The target is a type II toxin-antitoxin system PemK/MazF family toxin from Caulobacteraceae.

Target sequence: MTPARGEIWVVAEKGPYTNKPRPALLIQAEGLDDHASLQFCLITSDPEARQDVFFRLPVEPTEANGLEAASTIQIDKVVTIRRDRVQTRCGVLEETLLGEVNAALIAFQGLG

Starting nanobody, numbered sequentially along the chain: EVQLVESGGGLVQAGGSLRLSCVASGITSNLEFMAWYRQPPGNERDWVATIVIGYTLAADSVKGRFTVSRDNAKNTLYLQMNSLEPEDTATYYCWDRMRRIWGQGTLVTVSS

A model of the two together, with the target as the first chain:
Amino acid sequence: MTPARGEIWVVAEKGPYTNKPRPALLIQAEGLDDHASLQFCLITSDPEARQDVFFRLPVEPTEANGLEAASTIQIDKVVTIRRDRVQTRCGVLEETLLGEVNAALIAFQGLG
Amino acid sequence: EVQLVESGGGLVQAGGSLRLSCVASGITSNLEFMAWYRQPPGNERDWVATIVIGYTLAADSVKGRFTVSRDNAKNTLYLQMNSLEPEDTATYYCWDRMRRIWGQGTLVTVSS
Repeated sequence: MTPARGEIWVVAEKGPYTNKPRPALLIQAEGLDDHASLQFCLITSDPEARQDVFFRLPVEPTEANGLEAASTIQIDKVVTIRRDRVQTRCGVLEETLLGEVNAALIAFQGLG
Repeated sequence: EVQLVESGGGLVQAGGSLRLSCVASGITSNLEFMAWYRQPPGNERDWVATIVIGYTLAADSVKGRFTVSRDNAKNTLYLQMNSLEPEDTATYYCWDRMRRIWGQGTLVTVSS
């Protein structure tokens, strides 16, 4: 199963933010299947990650997205994960919210 | 309490232009993450364009014809619509992502 942009996966990567497996939103462009790694925005259910800023996007759990609790997509926390450390697919982010993620990425990374 | 009020809708011939306004009342804070959506008669609400802090993104169907902009001093979001087509007929809504509120909508009718 090839990960696709907009999917939410459990990733197990040690990094500056956590050693625990956690959900992450795949933001890497389609058509890069030969590339050894994937880029994600981290997702957390930690209430302290909720801030009233454009780069912290609240998301509610749904059957489609597979999240277990009210969570935050952290546009400011992009991680690179080796393909062999991507574990289980949780679900797919709703199209409307993915559009909002795209707009936030453009703004946060100054692409425009 | 924040309220969004759209205006500027009306009847226009194909090829014409309209400028929609969305005024935020009840608060003077910035309109960091705003969008326009539209609902064609008998259809679901579709995304049109988004502005985040100063960066913009538009749906492919309106790219190059519609421009979203913002005037923070007037607490107003704008949608400049050029080269209008009958398919642009819809009720247009503004959306404040940070506060998760919708405006009441303004009807745009494009005649052949």

Everything said here about binding, structures and outcomes alike, comes from computational prediction rather than measurement.

Step 1 is Y55H, with the starting nanobody as the reference, meaning the best design so far. Binder Y55, in CDR2, lies against the target's I106, A107 and C-terminal G110, L111 and G112. The variant's engagement with the target likely fades. No reliable pose emerges, so the new contacts are unknown. Histidine is smaller and more polar than tyrosine, and this particular interface may be unable to spare the coverage.

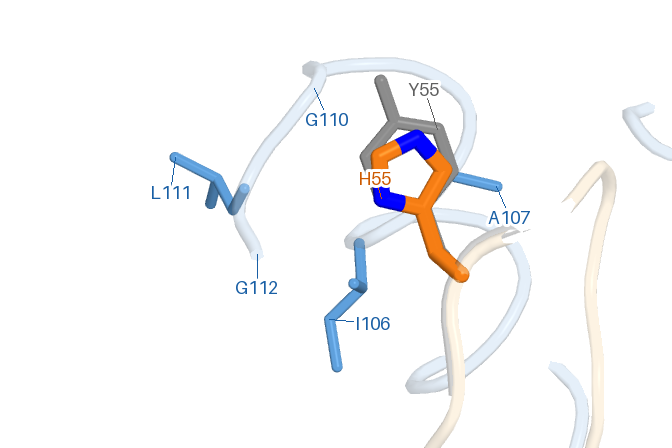
Y55H laid onto the reference pose near target I106, A107 and G110 to G112, with the old side chain gray, the new one orange and target residues blue. Throughout, dashed lines are the polar contacts of just the one model drawn; the description keeps to bonds found in a majority of the models.

Step 2 is Y55Q+M98R. Besides the same tyrosine, it replaces binder M98 in CDR3, which rests on the target loop D52, V53 and F54. If both edits are made, binding is likely to be poorer. The model cannot place this variant with confidence. Both edits put polar groups against partly nonpolar surfaces, and either could be responsible.

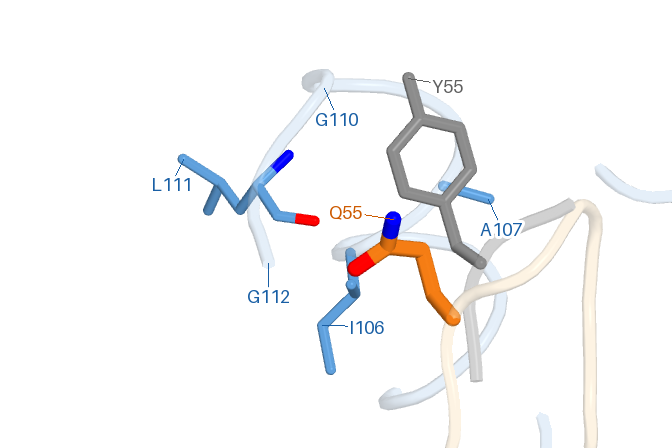
Y55Q with target I106, A107, G110, L111 and G112.

Step 3 is R97Y. Binder R97, in CDR3, hydrogen-bonds to the backbone of target P58 and both packs against target E100 and forms a salt bridge with it. In terms of binding, R97Y presumably makes the nanobody inferior to the reference. Its position on the target becomes uncertain. Tyrosine has bulk but no positive charge, so losing the salt bridge is a plausible cause.

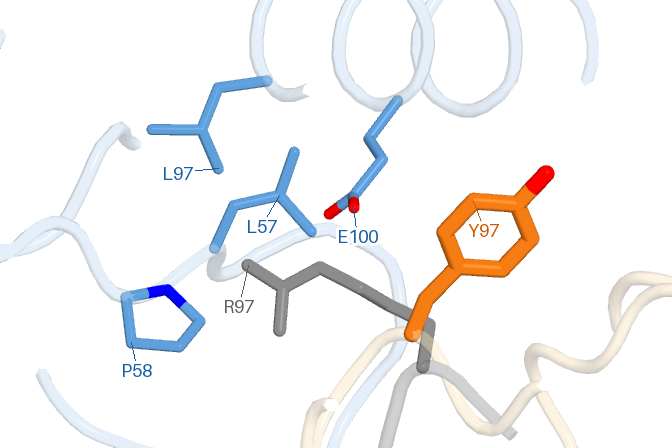
R97Y with target L57, P58, L97 and E100.

Step 4, R97S, again replaces the arginine that links target P58 and E100. Predicted binding deteriorates relative to the reference, and no dependable pose is found. Serine can form hydrogen bonds, but it is short and neutral. With a large and a small replacement both faring worse, arginine's combination of reach and charge seems to matter.

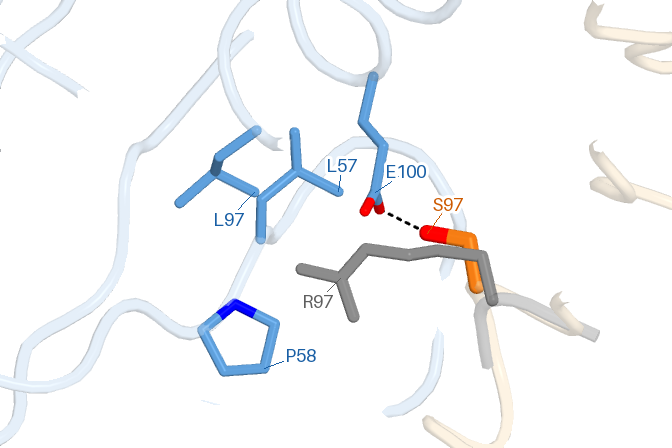
R97S with target L57, P58, L97 and E100.

Step 5 is F33L+L57S. Binder F33, in CDR1, packs against target F54, L57 and E100, while the binder's own L57, in CDR2, touches target I106. The pair makes predicted binding weaker, and the docking is unresolved. Leucine keeps position 33 hydrophobic, whereas serine removes most of the nonpolar surface at binder position 57. That loss may be costly, but the edits are not tested separately.

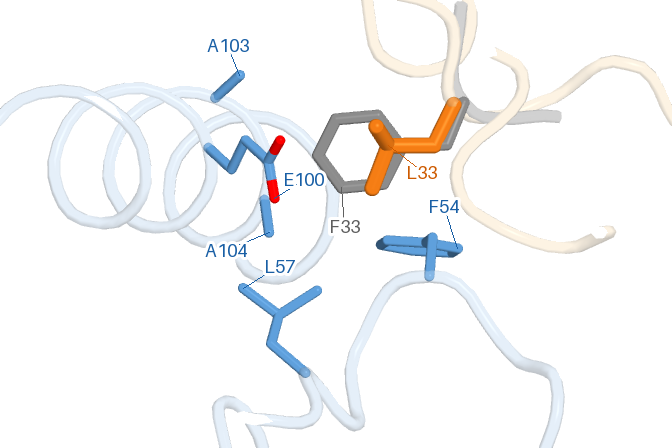
F33L with target F54, L57, E100, A103 and A104.

Step 6 is V52A+R100H. Binder V52, in CDR2, sits among target F54, A103 and A107, and binder R100, in CDR3, leans on target P58. The expected affinity trails that of the reference. There is no trustworthy pose to inspect. Trimming valine to alanine could leave a gap between the target's loop and helix, though the histidine may also contribute.

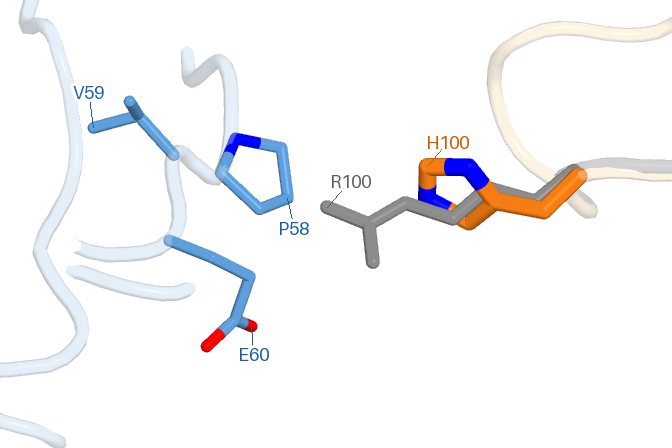
R100H laid onto the reference pose near target P58, V59 and E60.

Step 7, Y55R, returns to the tyrosine covering target I106, A107 and the chain's end. Engagement with the target likely weakens, and the binder finds no well-defined placement. Arginine is long enough to span this patch, but a flexible, charged side chain is probably a poor substitute for a ring against isoleucine and alanine.

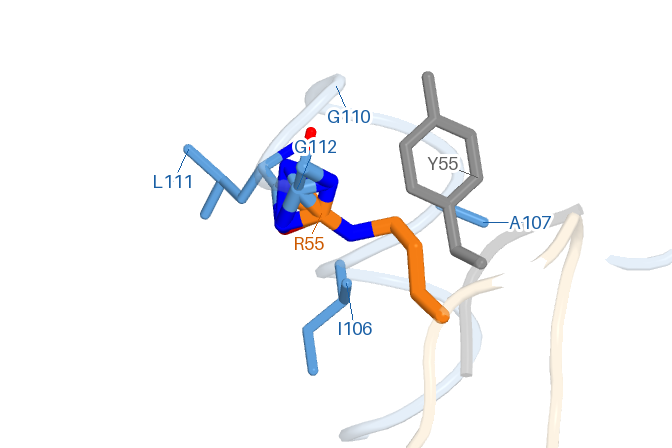
Y55R with target I106, A107, G110, L111 and G112.

Step 8 is F33Q+Y55M, replacing the binder ring on target F54, L57 and E100 and the one on the target's C-terminal stretch. With these edits, binding is likely to be poorer. The modelled arrangement is too uncertain to interpret. Glutamine brings a polar amide to a largely hydrophobic site and methionine gives up a flat ring, so either or both may hurt.

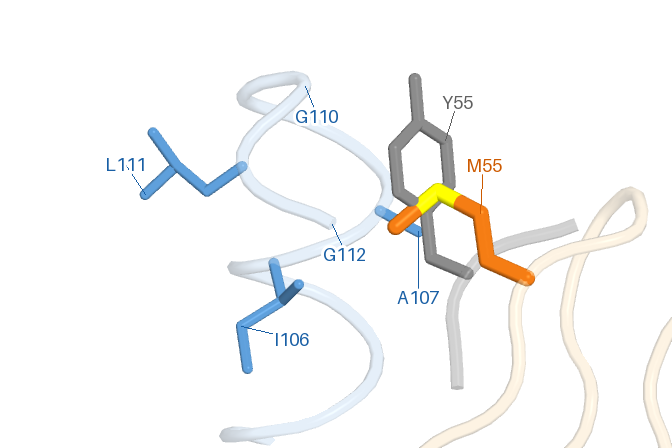
Y55M with target I106, A107, G110, L111 and G112.

Step 9 is I53T. Binder I53, in CDR2, touches target F54 and A107. The edit presumably leaves the binder on par with the reference, and it is not carried forward. T53 keeps F54 but no longer reaches A107, a contact that appears dispensable here. Like isoleucine, threonine branches at the beta carbon, which may preserve the local shape.

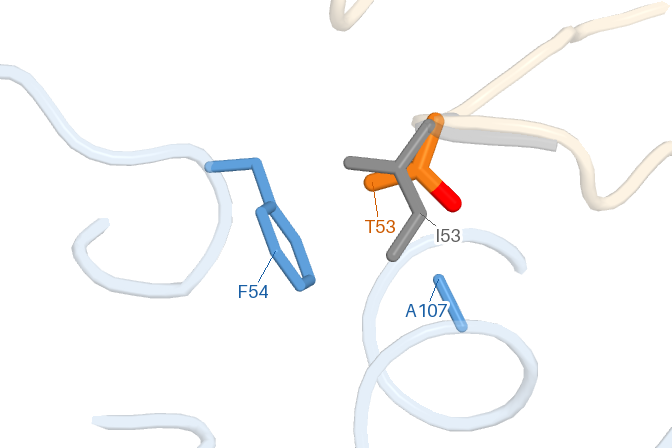
I53T with target F54 and A107.

Step 10 is Y55V, at the tyrosine lying across target I106, A107 and G110 to G112. Predicted binding falls below that of the reference, with no convincing pose. Valine is hydrophobic but short, so nonpolar character alone seems insufficient. The starting interface appears to depend on tyrosine's broad coverage.

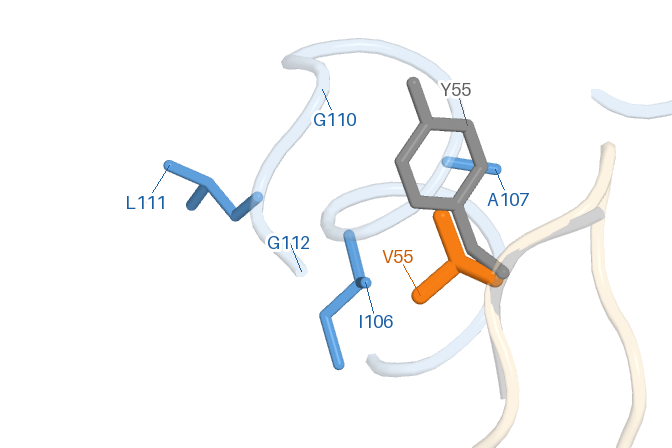
Y55V laid onto the reference pose near target I106, A107, G110, L111 and G112.

Step 11 is E32D+R97Q. Binder E32, in CDR1, only grazes target F54, while binder R97 holds target P58 and E100. Together the edits make computed binding weaker, and the complex is poorly defined. Glutamine can donate hydrogen bonds but cannot form a salt bridge, which fits the other results at position 97. The shorter acid at position 32 may share the cost.

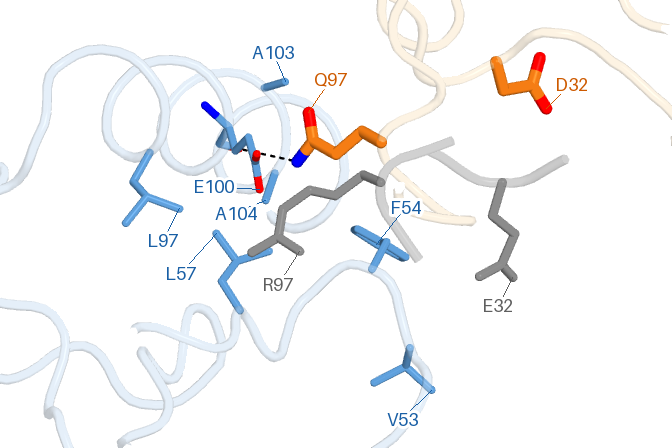
R97Q and E32D with target V53, F54, L57, L97, E100, A103 and A104.

Step 12 is F33V+L57F. In the reference, binder F33 meets target F54, L57 and E100, and binder L57 meets target I106. The predicted affinity far exceeds that of the reference, and this variant becomes the new reference. V33 touches only F54, while F57 lies along the target helix at G99, E100 and A103.

Other contacts shift too. Binder E32 now packs against target F54, framework residue W47 reaches target T96, and binder V52 trades target A107 for A104. Binder T50 leaves target A103, and binder Y55 leaves target G110. A reasonable inference is that less bulk at position 33 and a new ring at 57 let the nanobody settle differently on the helix, although neither edit can be credited alone.

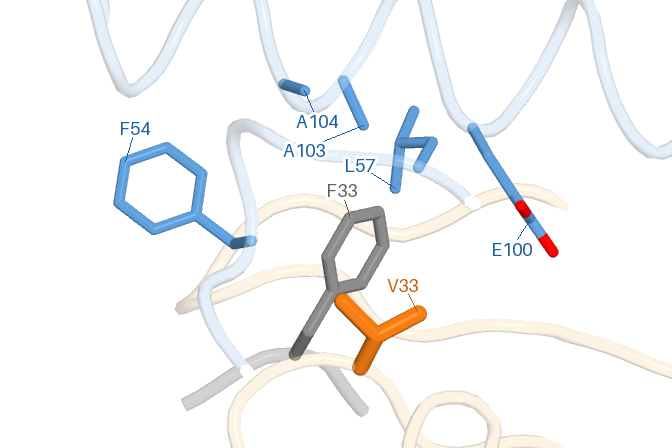
F33V with target F54, L57, E100, A103 and A104.

Step 13 is Y55H+R100D. In the current reference, binder Y55 rests on target A103, I106 and A107. Binder R100 packs against target E60 and forms a salt bridge with it, but also lies near the like charge of target R50. Engagement with the target likely intensifies, and both edits are carried forward. H55 keeps the tyrosine's partners and adds target G112, while D100 has no persistent target contact.

Relieving repulsion from R50 may outweigh losing the salt bridge, or histidine may suit the shifted interface; the pair does not separate these explanations. Y55H alone lowered predicted binding in step 1, a reminder that an edit is judged together with the rest of the sequence.

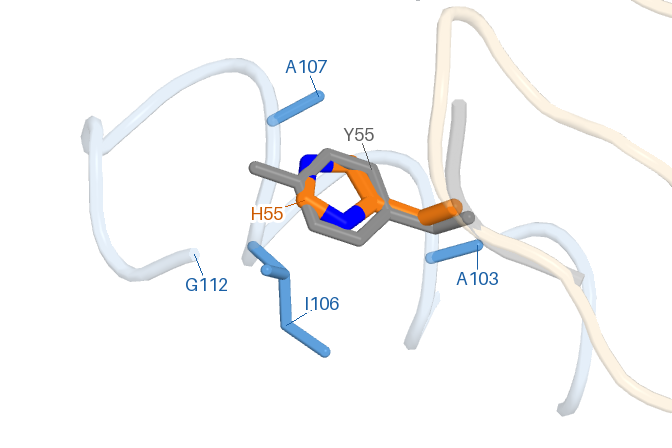
Y55H with target A103, I106, A107 and G112.

Step 14 is I53L, at the binder isoleucine that still spans target F54 and A107. If this edit is made, binding is likely to be poorer. L53 retains F54 and loses A107. Threonine lost the same contact without an evident penalty, so the contacts do not explain the result. Leucine's lack of beta branching may matter, as may the changed background.

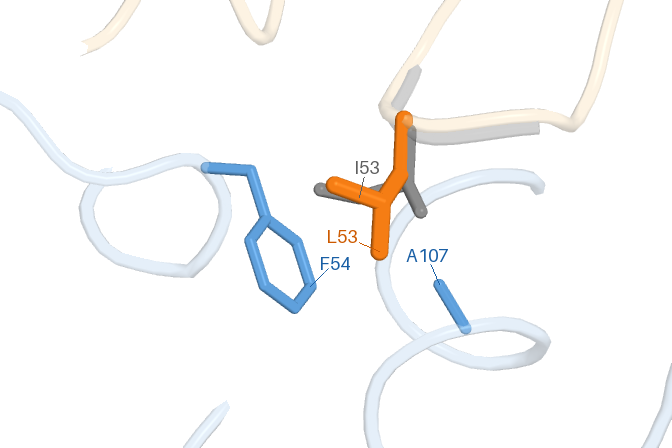
I53L with target F54 and A107.

Step 15 is M98L. Binder M98 now lies against target D52 and P58. For binding, the edit presumably makes the nanobody superior to the reference, and it is kept. L98 holds on to D52 and exchanges P58 for V53. Leucine is more compact and less flexible than methionine, and may therefore sit more snugly against this target loop.

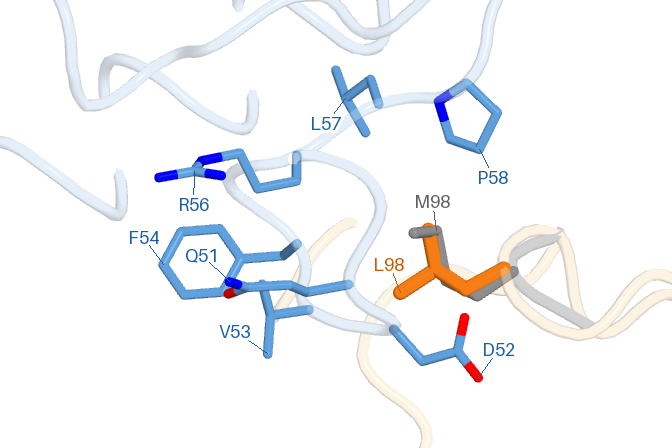
M98L with target D52, V53, F54, R56, L57 and P58.

Step 16 is V33T, at the binder valine that packs against target F54. Predicted binding deteriorates sharply. T33 loses F54 and touches target E100 instead. Threonine has almost the shape of valine, with a hydroxyl in place of a methyl, so the result suggests that this site beside the aromatic ring needs a nonpolar side chain.

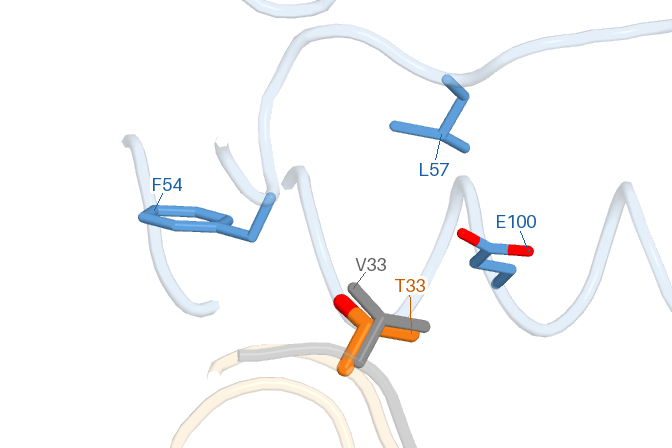
V33T with target F54, L57 and E100.

Step 17 is E32V. Binder E32 by now both packs against target F54 and hydrogen-bonds to its backbone. The edit makes predicted binding much weaker. V32 only brushes F54, and the hydrogen bond is gone. Valine lacks glutamate's reach and its acceptor oxygens, which probably explains why added hydrophobicity does not help even beside a phenylalanine.

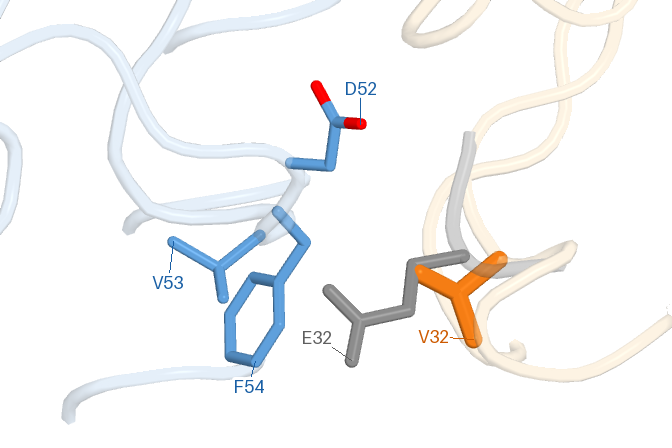
E32V with target D52, V53 and F54.

Step 18 is F57Y+L98N. Binder F57 lies on target G99, E100 and A103, and binder L98 on target D52 and V53. The expected affinity trails far behind that of the reference, and no credible pose remains. Each edit adds a polar group at a packing site, where shedding water may go unrewarded. Which edit costs more is unknown.

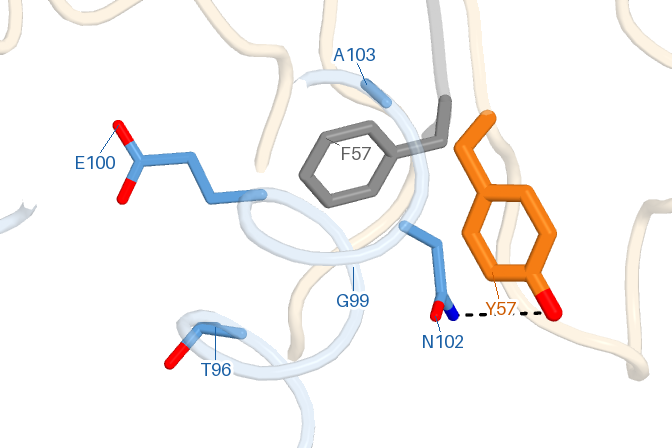
F57Y with target T96, G99, E100, N102 and A103.

The best design overall is the reference from step 15, carrying F33V+Y55H+L57F+M98L+R100D. It is predicted to bind far better than the starting nanobody, and its modelled interface is moderately confident.

Final sequence: EVQLVESGGGLVQAGGSLRLSCVASGITSNLEVMAWYRQPPGNERDWVATIVIGHTFAADSVKGRFTVSRDNAKNTLYLQMNSLEPEDTATYYCWDRLRDIWGQGTLVTVSS

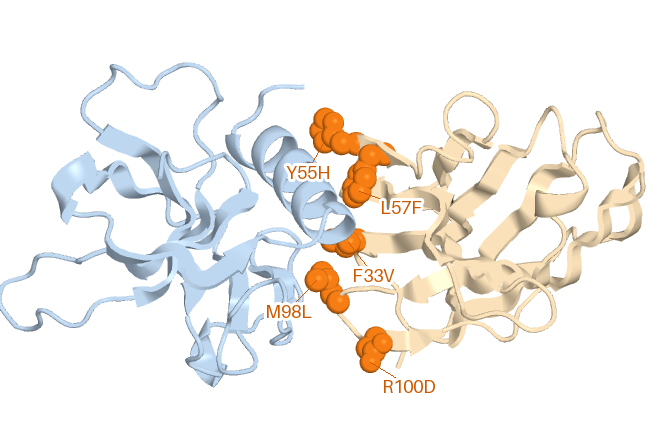
The final complex, with the target pale blue, the binder pale orange and side chains that differ from the start as orange spheres.

The predictions favor a binder that grips both the target's D52 to F54 loop and its helix from T96 to A107. Around target F54, they favor glutamate at binder position 32 for a backbone hydrogen bond, a small nonpolar valine at 33, and valine and isoleucine at 52 and 53 to bridge toward the helix. Along the helix, the favored arrangement has binder W47 on target T96, phenylalanine at 57 over G99, E100 and A103, and a ring at 55 against I106 and A107, with histidine supported only alongside the other retained edits. In CDR3, they favor arginine at 97 to link target E100 with the P58 backbone, and leucine at 98 against D52 and V53. Binder position 100 appears not to need a target contact.

The same predictions argue against removing the charge at binder position 97, losing the hydrogen bond at 32, adding a hydroxyl at 33 or placing leucine at 53. More tentatively, because the evidence comes from paired edits, they discourage polar groups at 57 and 98, a smaller side chain at 52, and a positive charge near target R50.